Interviewer: The target is a Fic family protein from Rothia: MSSAHISVDTALAIHQLLINRFGGSAGVRDLDTLEGILQSPYQTFGGEELYPHIVDKAVHLCVEVIRQHPFVDGNKRVAVALLGALLECHGFYLVDDSTHLYNKVIGLVTHVCSIEEFTQYVHSHLTSSLE

The starting binder is a nanobody, numbered sequentially along its chain: QLQLVESGGGLVQAGGSLRLSCTASGFLFIMGWFRQGPGKEREFVASIGYFNGRTYYADSVKGRFTISRDNAKNTLYLQMNSLKSEDTAVYYCATSVNVLLKELREEEAAYWGKGTRVTVSS

Here is the predicted structure of the unmutated complex.
């Protein structure tokens, strides 16, 4: 399995797992929106990727889930999970406590942390799965 | 409710082989095996990632045990070869919702099976 887009089915499964673990209402608010969000990190303009680096793709995916709320509940937790999942699909791990990452995402939502600061945070905690 | 069900445990002679299975009722990320021998603390055996299939093994089982998974069936396997009396334990399947893990640590495991007993006779 080469380049890995996270499929809609995988994202739905991730969401269900998180709802089972942490509570909240199940369900997808807008399936077409979810599909678009999952494809959006790979969008091109003029033959060039809008998000060429994997960290930029992962941050974009996270931000779009938060912004567009494709799920009934648990969108922030799904955003964190999908960020980590996309990095892993490309051979990377974010070396941090999941609570710290979740709090960084809260900071992004509340504008305490800029997208640029969040992107740098992700870069600084990234490690290769080959290690 | 997510459930993990182990199977395949039993009595086997030293030097023998056994294959454990763990079937999940839903989607899982990183999965792993732990074991608890008589009078011992529960210890890590092996883990496997979902997306890249990266495996990690305890030193005591490297070369003898092989972890694998079938994502389509939500099933985790542990092939145990060259079994020793020290491998006698209850074996537990576990998983985490934390996608940031390189390997599955016990403190990060959110869901556990009830275990399957493996007894290795000399």
């Amino acid at each position: 399995m080469s380049s890995a887009h996270i499929s809609v089915d995988t994202a739905l499964a991730i969401h269900q797992l998180l709802i089972n673990r942490f509570g909240g209402s199940a369900g997808v608010r807008d399936l077409d929106t979810l599909e678009g969000i999952l494809q959006s990190p790979y969008q091109t303009f003029g033959g060039e990727e809008l998000y060429p680096h994997i960290v930029d793709k992962a941050v974009h995916l996270c931000v779009e889930v938060i912004r567009q709320h494709p799920f009934v509940d648990g969108n922030k937790r799904v955003a964190v999970a999908l960020l980590g999942a996309l990095l892993e699909c490309h051979g990377f791990y974010l070396v941090d406590d999941s609570t710290h990452l979740y709090n960084k995402v809260i900071g992004l939502v509340t504008h305490v942390c800029s997208i640029e600061e969040f992107t740098q945070y992700v870069h600084s905690h990234l490690t290769s799965s080959l290690e | 409710q997510l459930q993990l069900v182990e199977s395949g445990g039993g009595l086997v002679q030293a030097g023998g082989s056994l294959r454990l299975s763990c079937t999940a009722s839903g989607f899982l990320f990183i999965m792993g095996w732990f074991r608890q021998g008589p009078g011992k603390e529960r210890e890590f055996v092996a883990s496997i990632g979902y997306f890249n299939g990266r495996t990690y093994y305890a030193d005591s089982v490297k070369g003898r045990f092989t972890i694998s998974r079938d994502n389509a069936k939500n099933t985790l396997y542990l092939q145990m070869n060259s079994l020793k009396s020290e491998d006698t334990a209850v074996y537990y399947c576990a998983t985490s919702v934390n996608v940031l893990l390189k390997e599955l640590r016990e403190e990060e495991a959110a869901y556990w099976g009830k275990g399957t007993r493996v007894t290795v006779s000399s």

Designer: Every structure and binding outcome here comes from computation, not experiment.

Interviewer: True or false: relative to the starting design, Tyr50Phe would favor binding.

Designer: False; it is predicted to disfavor binding. Tyr50, in the binder's CDR2 loop, only grazes the target's Thr10 and Glu88, yet removing its hydroxyl leaves the binder without a reliable placement. Such light contacts don't explain the loss. The starting design remains the running best.

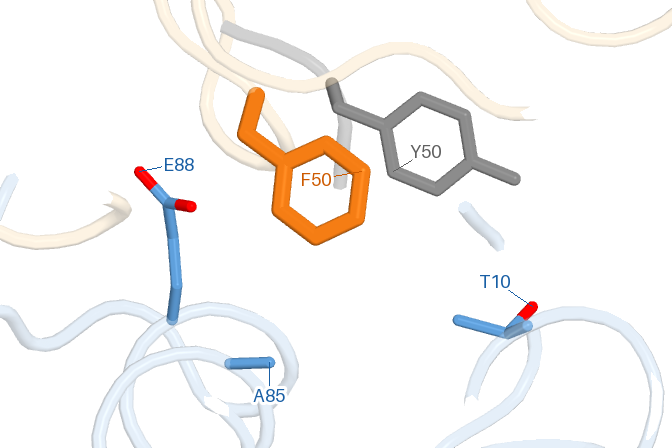
Tyr50Phe, with the old side chain in gray, the new one in orange, and target residues Thr10, Ala85 and Glu88 in blue. Only one of the repeated predictions is pictured each time, with dashes for its possible hydrogen bonds; the discussion ignores those that don't recur across predictions.

Interviewer: Does Phe27Tyr leave binding intact?

Designer: No, it is expected to impair binding. Phe27, in the binder's CDR1, rests against Thr10, Ala13 and Ile14 on a target helix. With tyrosine, the binding arrangement becomes uncertain. The added hydroxyl may be costly to bury against this largely nonpolar patch. Phe27 stays.

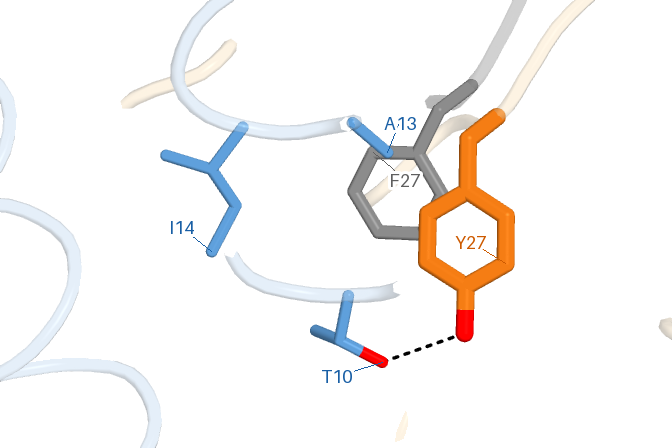
Phe27Tyr beside target residues Thr10, Ala13 and Ile14.

Interviewer: Any binding benefit from Val99Ile+Lys102Leu?

Designer: None. The pair is a predicted liability and is set aside. In the binder's CDR3, Val99 fits against the target's Ala81 and Gly84, while Lys102 lies against the target's Tyr93. The variant has no dependable pose. Small residues like alanine and glycine allow a close approach to a helix, so isoleucine might crowd it, but this variant cannot separate the two swaps.

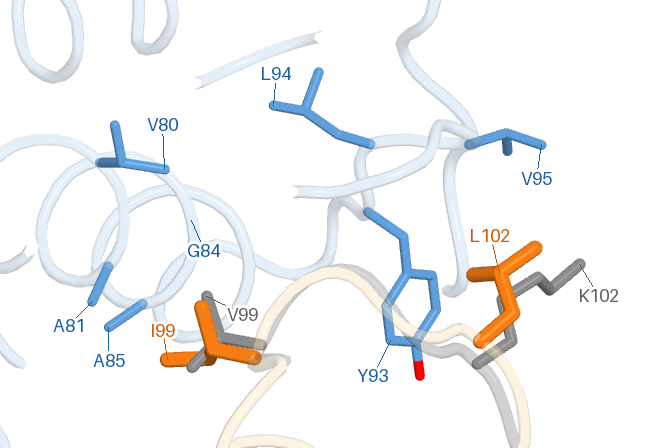
Val99Ile+Lys102Leu with target residues including Ala81, Gly84 and Tyr93.

Interviewer: Tell me whether Gly49Lys affects how the binder binds the target.

Designer: It seems to: predicted binding improves. Gly49, in CDR2, has no side chain and hardly reaches the target's Glu88. Lysine forms a salt bridge with that glutamate, the likely source of the gain. Elsewhere, binder Phe29 picks up target Ala81, and binder Val97 loses target Leu18. This variant becomes the running best.

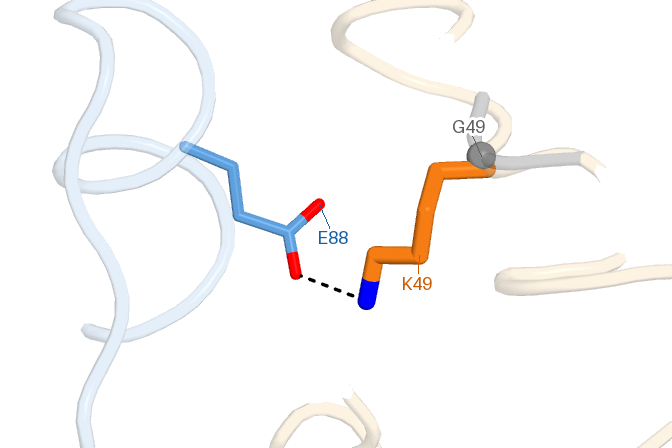
Gly49Lys beside target residue Glu88.

Interviewer: Does Phe51Met+Asn98Tyr make this a better binder?

Designer: No, a far worse one in the predictions, so neither swap is kept. The binder's Phe51 spans the target's Thr10, Ala85, Glu88 and Cys89, whereas its Asn98 just brushes the target's Ser98. The variant cannot be placed with confidence. Flexible methionine may be a poor substitute for a flat ring, or tyrosine may be too large at 98.

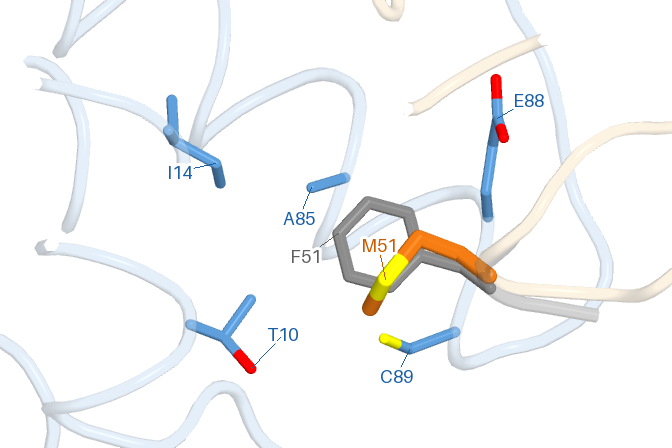
Phe51Met among target residues Thr10, Ile14, Ala85, Glu88 and Cys89.

Interviewer: Does Ala110Gln weaken or strengthen the binder's grip?

Designer: It weakens the modelled grip. Ala110, near the end of CDR3, sits against the target's Arg21, and glutamine keeps only a glancing contact. The longer, neutral side chain appears to give up packing without offering a complementary charge in return. The running best is unchanged.

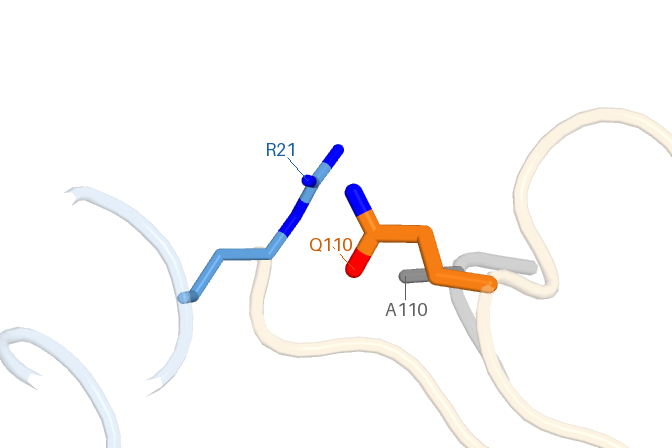
Ala110Gln beside target residue Arg21.

Interviewer: True or false: relative to the running best, Asn52Phe would favor binding.

Designer: False; it is predicted to disfavor binding strongly. In the running best, the binder's Asn52 only skims the target's Glu88 and Ser129. With phenylalanine, no trustworthy pose emerges. Light contact need not mean spare room, and a large nonpolar ring may not suit this part of CDR2. The swap is dropped.

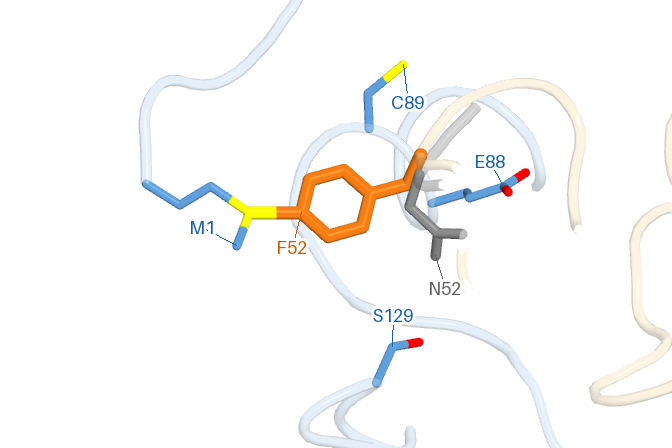
Asn52Phe with target residues Met1, Glu88, Cys89 and Ser129.

Interviewer: Does Asn52Thr leave binding intact?

Designer: No, it severely impairs computed binding and is also dropped. Threonine is small and polar, yet the binder's placement again becomes uncertain, so size alone is an unlikely explanation. Asparagine's faint contacts with the target's Glu88 and Ser129 don't account for it. Threonine branches right next to the backbone, which might disturb the loop's shape.

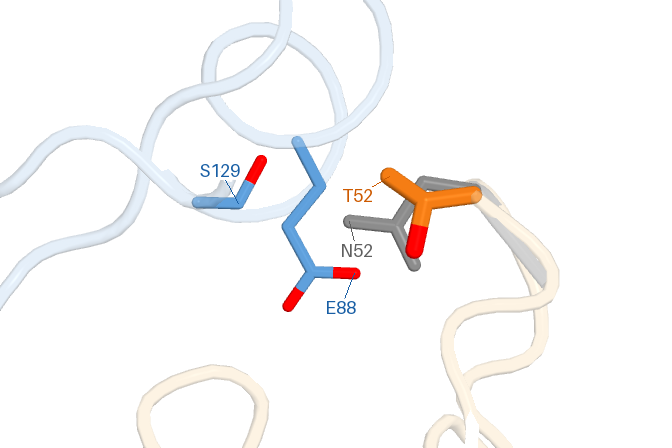
Asn52Thr laid onto the earlier design's pose, with target residues Glu88 and Ser129.

Interviewer: Any binding benefit from Phe29Arg+Lys102Phe?

Designer: None. It's a large predicted liability, and the running best stands. The binder's Phe29 nestles against the target's Ile14, Leu17 and Ala81, and its Lys102 meets the target's Tyr93. The variant finds no convincing fit. Putting charged arginine into that hydrophobic patch is a plausible cause, though phenylalanine at 102 could contribute.

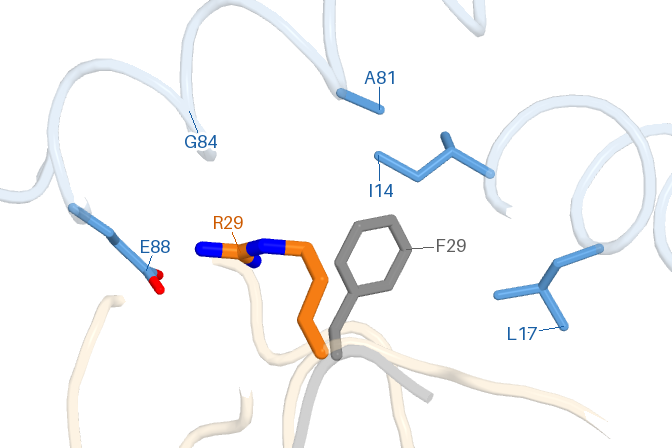
Phe29Arg laid onto the earlier design's pose, with target residues Ile14, Leu17, Ala81, Gly84 and Glu88.

Interviewer: Tell me whether Lys102Leu alone affects binding.

Designer: It seems to: predicted binding improves greatly, making this the running best. Leucine lies against the target's Tyr93 as lysine does, and its compact, uncharged side chain may suit the ring better. In CDR2, the binder's Phe51 and Asn52 gain backbone hydrogen bonds to the target's Glu88, and Asn52 now packs against it too.

That casts suspicion on Val99Ile in the earlier pair, although that variant also lacks Lys49. A useful swap can be hidden by its companion.

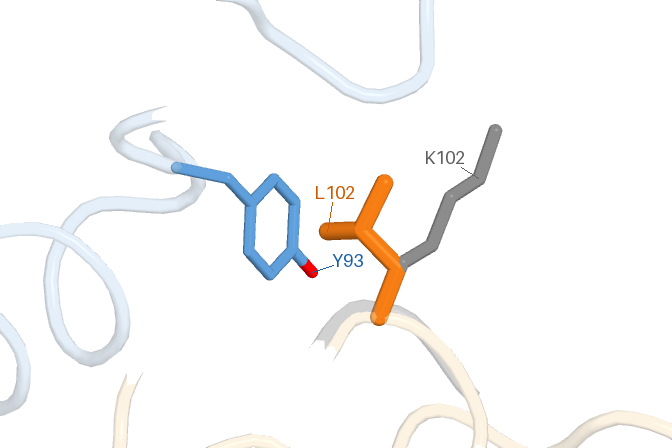
Lys102Leu beside target residue Tyr93.

Interviewer: Does Lys49Glu make this a better binder?

Designer: No, it is predicted to be a much worse one. The binder's Lys49 both lies against the target's Glu88 and forms a salt bridge with it. With glutamate, the complex has no reliable arrangement. Reversing the charge probably turns attraction into repulsion, consistent with lysine's advantage over glycine. Lys49 stays.

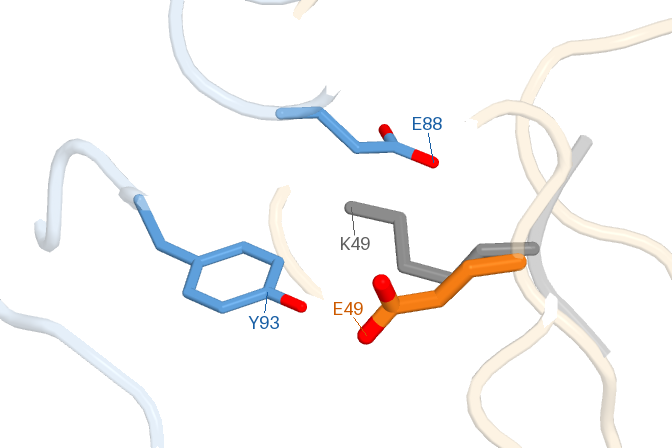
Lys49Glu laid onto the earlier design's pose, with target residues Glu88 and Tyr93.

Interviewer: Does Phe51His+Arg54Phe weaken or strengthen the grip?

Designer: It weakens the computed grip sharply, so both swaps are discarded. The binder's Phe51 contacts the target's Thr10, Ala85, Glu88 and Cys89, while its Arg54 only grazes the target's Tyr93 and Ser129. The variant's pose is too uncertain to read. Histidine's smaller, more polar ring may fill the phenylalanine site poorly, but I can't rule out an effect from position 54.

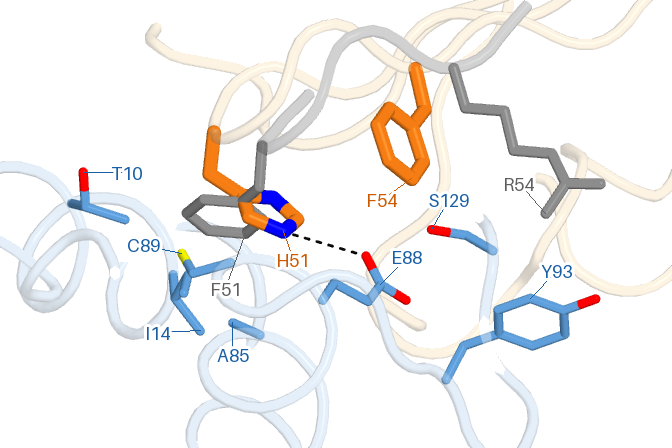
Phe51His+Arg54Phe with target residues including Thr10, Ala85, Glu88, Cys89, Tyr93 and Ser129.

Interviewer: True or false: relative to the running best, Asn52Ser+Ala110Asp would favor binding.

Designer: True, by prediction, and both swaps join the running best. The binder's Asn52 already hydrogen-bonds to the target's Glu88 and Tyr93. Serine keeps both partners, trades a bond to Glu88's backbone for one to its side chain, and adds packing against Tyr93. The binder's Arg54 also settles against that tyrosine. Being small and unbranched, serine may fit where phenylalanine and threonine do not.

Meanwhile, the binder's Ala110, by now scarcely touching the target's Arg21, becomes an aspartate that packs against it and forms a salt bridge, which neutral glutamine cannot do. Either swap, or both, could supply the gain.

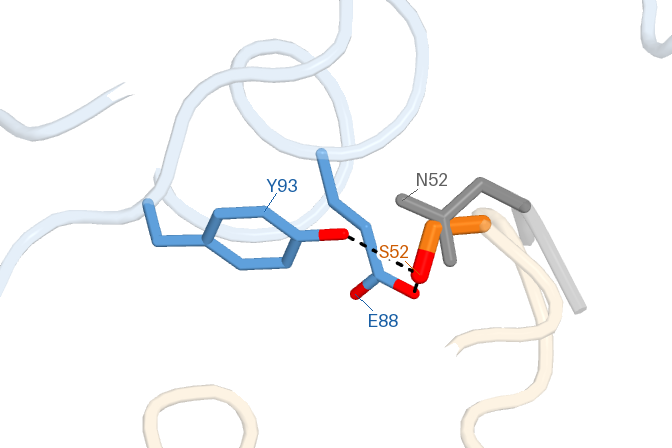
Asn52Ser beside target residues Glu88 and Tyr93.

Interviewer: Does Phe27Trp+Phe51Asn leave binding intact?

Designer: No, it is expected to impair binding badly, and both phenylalanines stay. The binder's Phe27 covers the target's Ala13 and Ile14, and its Phe51 fills the site around the target's Ala85 and Cys89. No credible pose remains after the swaps. Tryptophan may be too bulky for the first patch and asparagine too small and polar for the second, but their effects aren't separated.

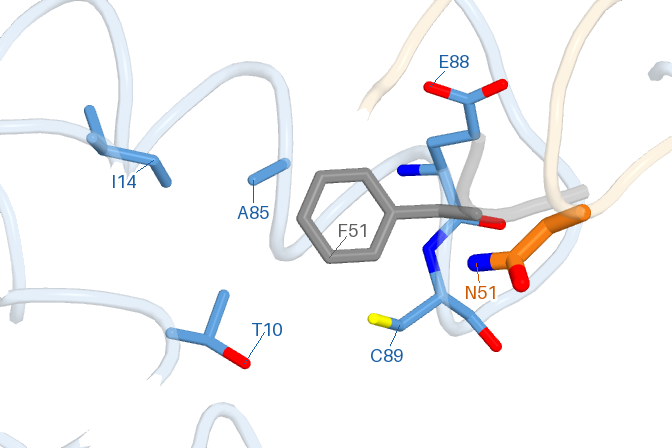
Phe51Asn among target residues Thr10, Ile14, Ala85, Glu88 and Cys89.

Interviewer: Any binding benefit from Phe27Thr+Phe51Tyr?

Designer: None. It's a major predicted liability and isn't kept. The binder's shorter Thr27 holds on to target Ala13 but loses Ile14. Its Tyr51 still meets target Ala85, Glu88 and Cys89, but loses Thr10 and the backbone hydrogen bond to Glu88.

The losses spread: binder Phe29 leaves target Ala81, and binder Ser52 lets go of target Tyr93. Binder Val97 regains target Leu18, and binder Tyr111 hydrogen-bonds to the backbone of target Arg21, apparently without compensating. This suggests a shift across the interface, which can't be assigned to either swap alone.

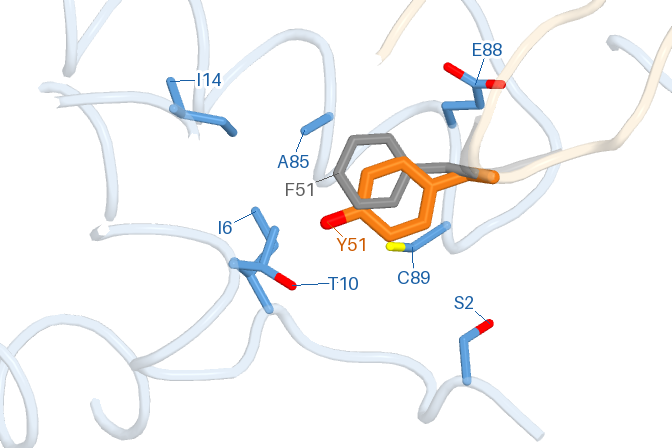
Phe51Tyr with target residues including Thr10, Ile14, Ala85, Glu88 and Cys89.

Interviewer: Which design is best overall?

Designer: The one carrying Gly49Lys+Asn52Ser+Lys102Leu+Ala110Asp. It has a confidently modelled interface and is predicted to bind far better than the start.

Its sequence is: QLQLVESGGGLVQAGGSLRLSCTASGFLFIMGWFRQGPGKEREFVASIKYFSGRTYYADSVKGRFTISRDNAKNTLYLQMNSLKSEDTAVYYCATSVNVLLLELREEEADYWGKGTRVTVSS

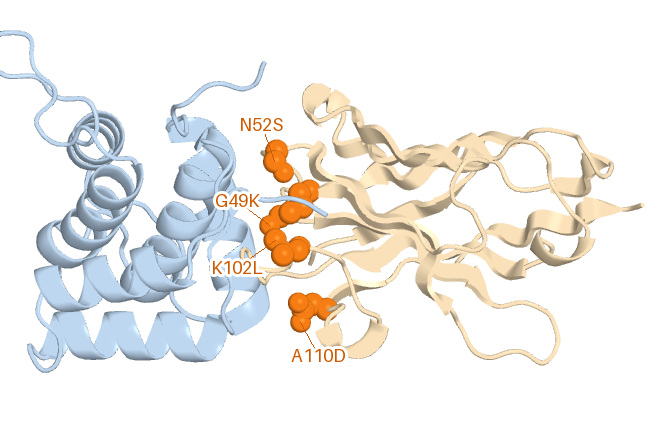
The whole final complex, with the target in pale blue, the binder in pale orange, and side chains that differ from the start as orange spheres.

Interviewer: What does this target want from a binder?

Designer: The predictions favor nonpolar packing against its helices, carried by the binder's Phe27, Phe29 and Phe51. Every variant replacing one of them fares worse, though only position 27 is changed alone. In CDR3, Val97 meets target Leu17, Arg21 and Phe22, Val99 fits target Ala81 and Gly84, and Leu100 meets target Leu94, Ser98 and Leu101. The case for Val97 and Leu100 rests on contacts only. At binder position 102, leucine is strongly favored over lysine against target Tyr93.

They also favor complementary polar groups: binder Lys49 opposite target Glu88 and, taken as a pair, binder Asp110 opposite target Arg21 with binder Ser52 linking target Glu88 and Tyr93.

They argue against a negative charge at binder position 49, a bulky ring or branching next to the backbone at 52, glutamine at 110, and an added hydroxyl at 27. They also favor keeping the hydroxyl on the binder's Tyr50, even though that residue makes so little contact.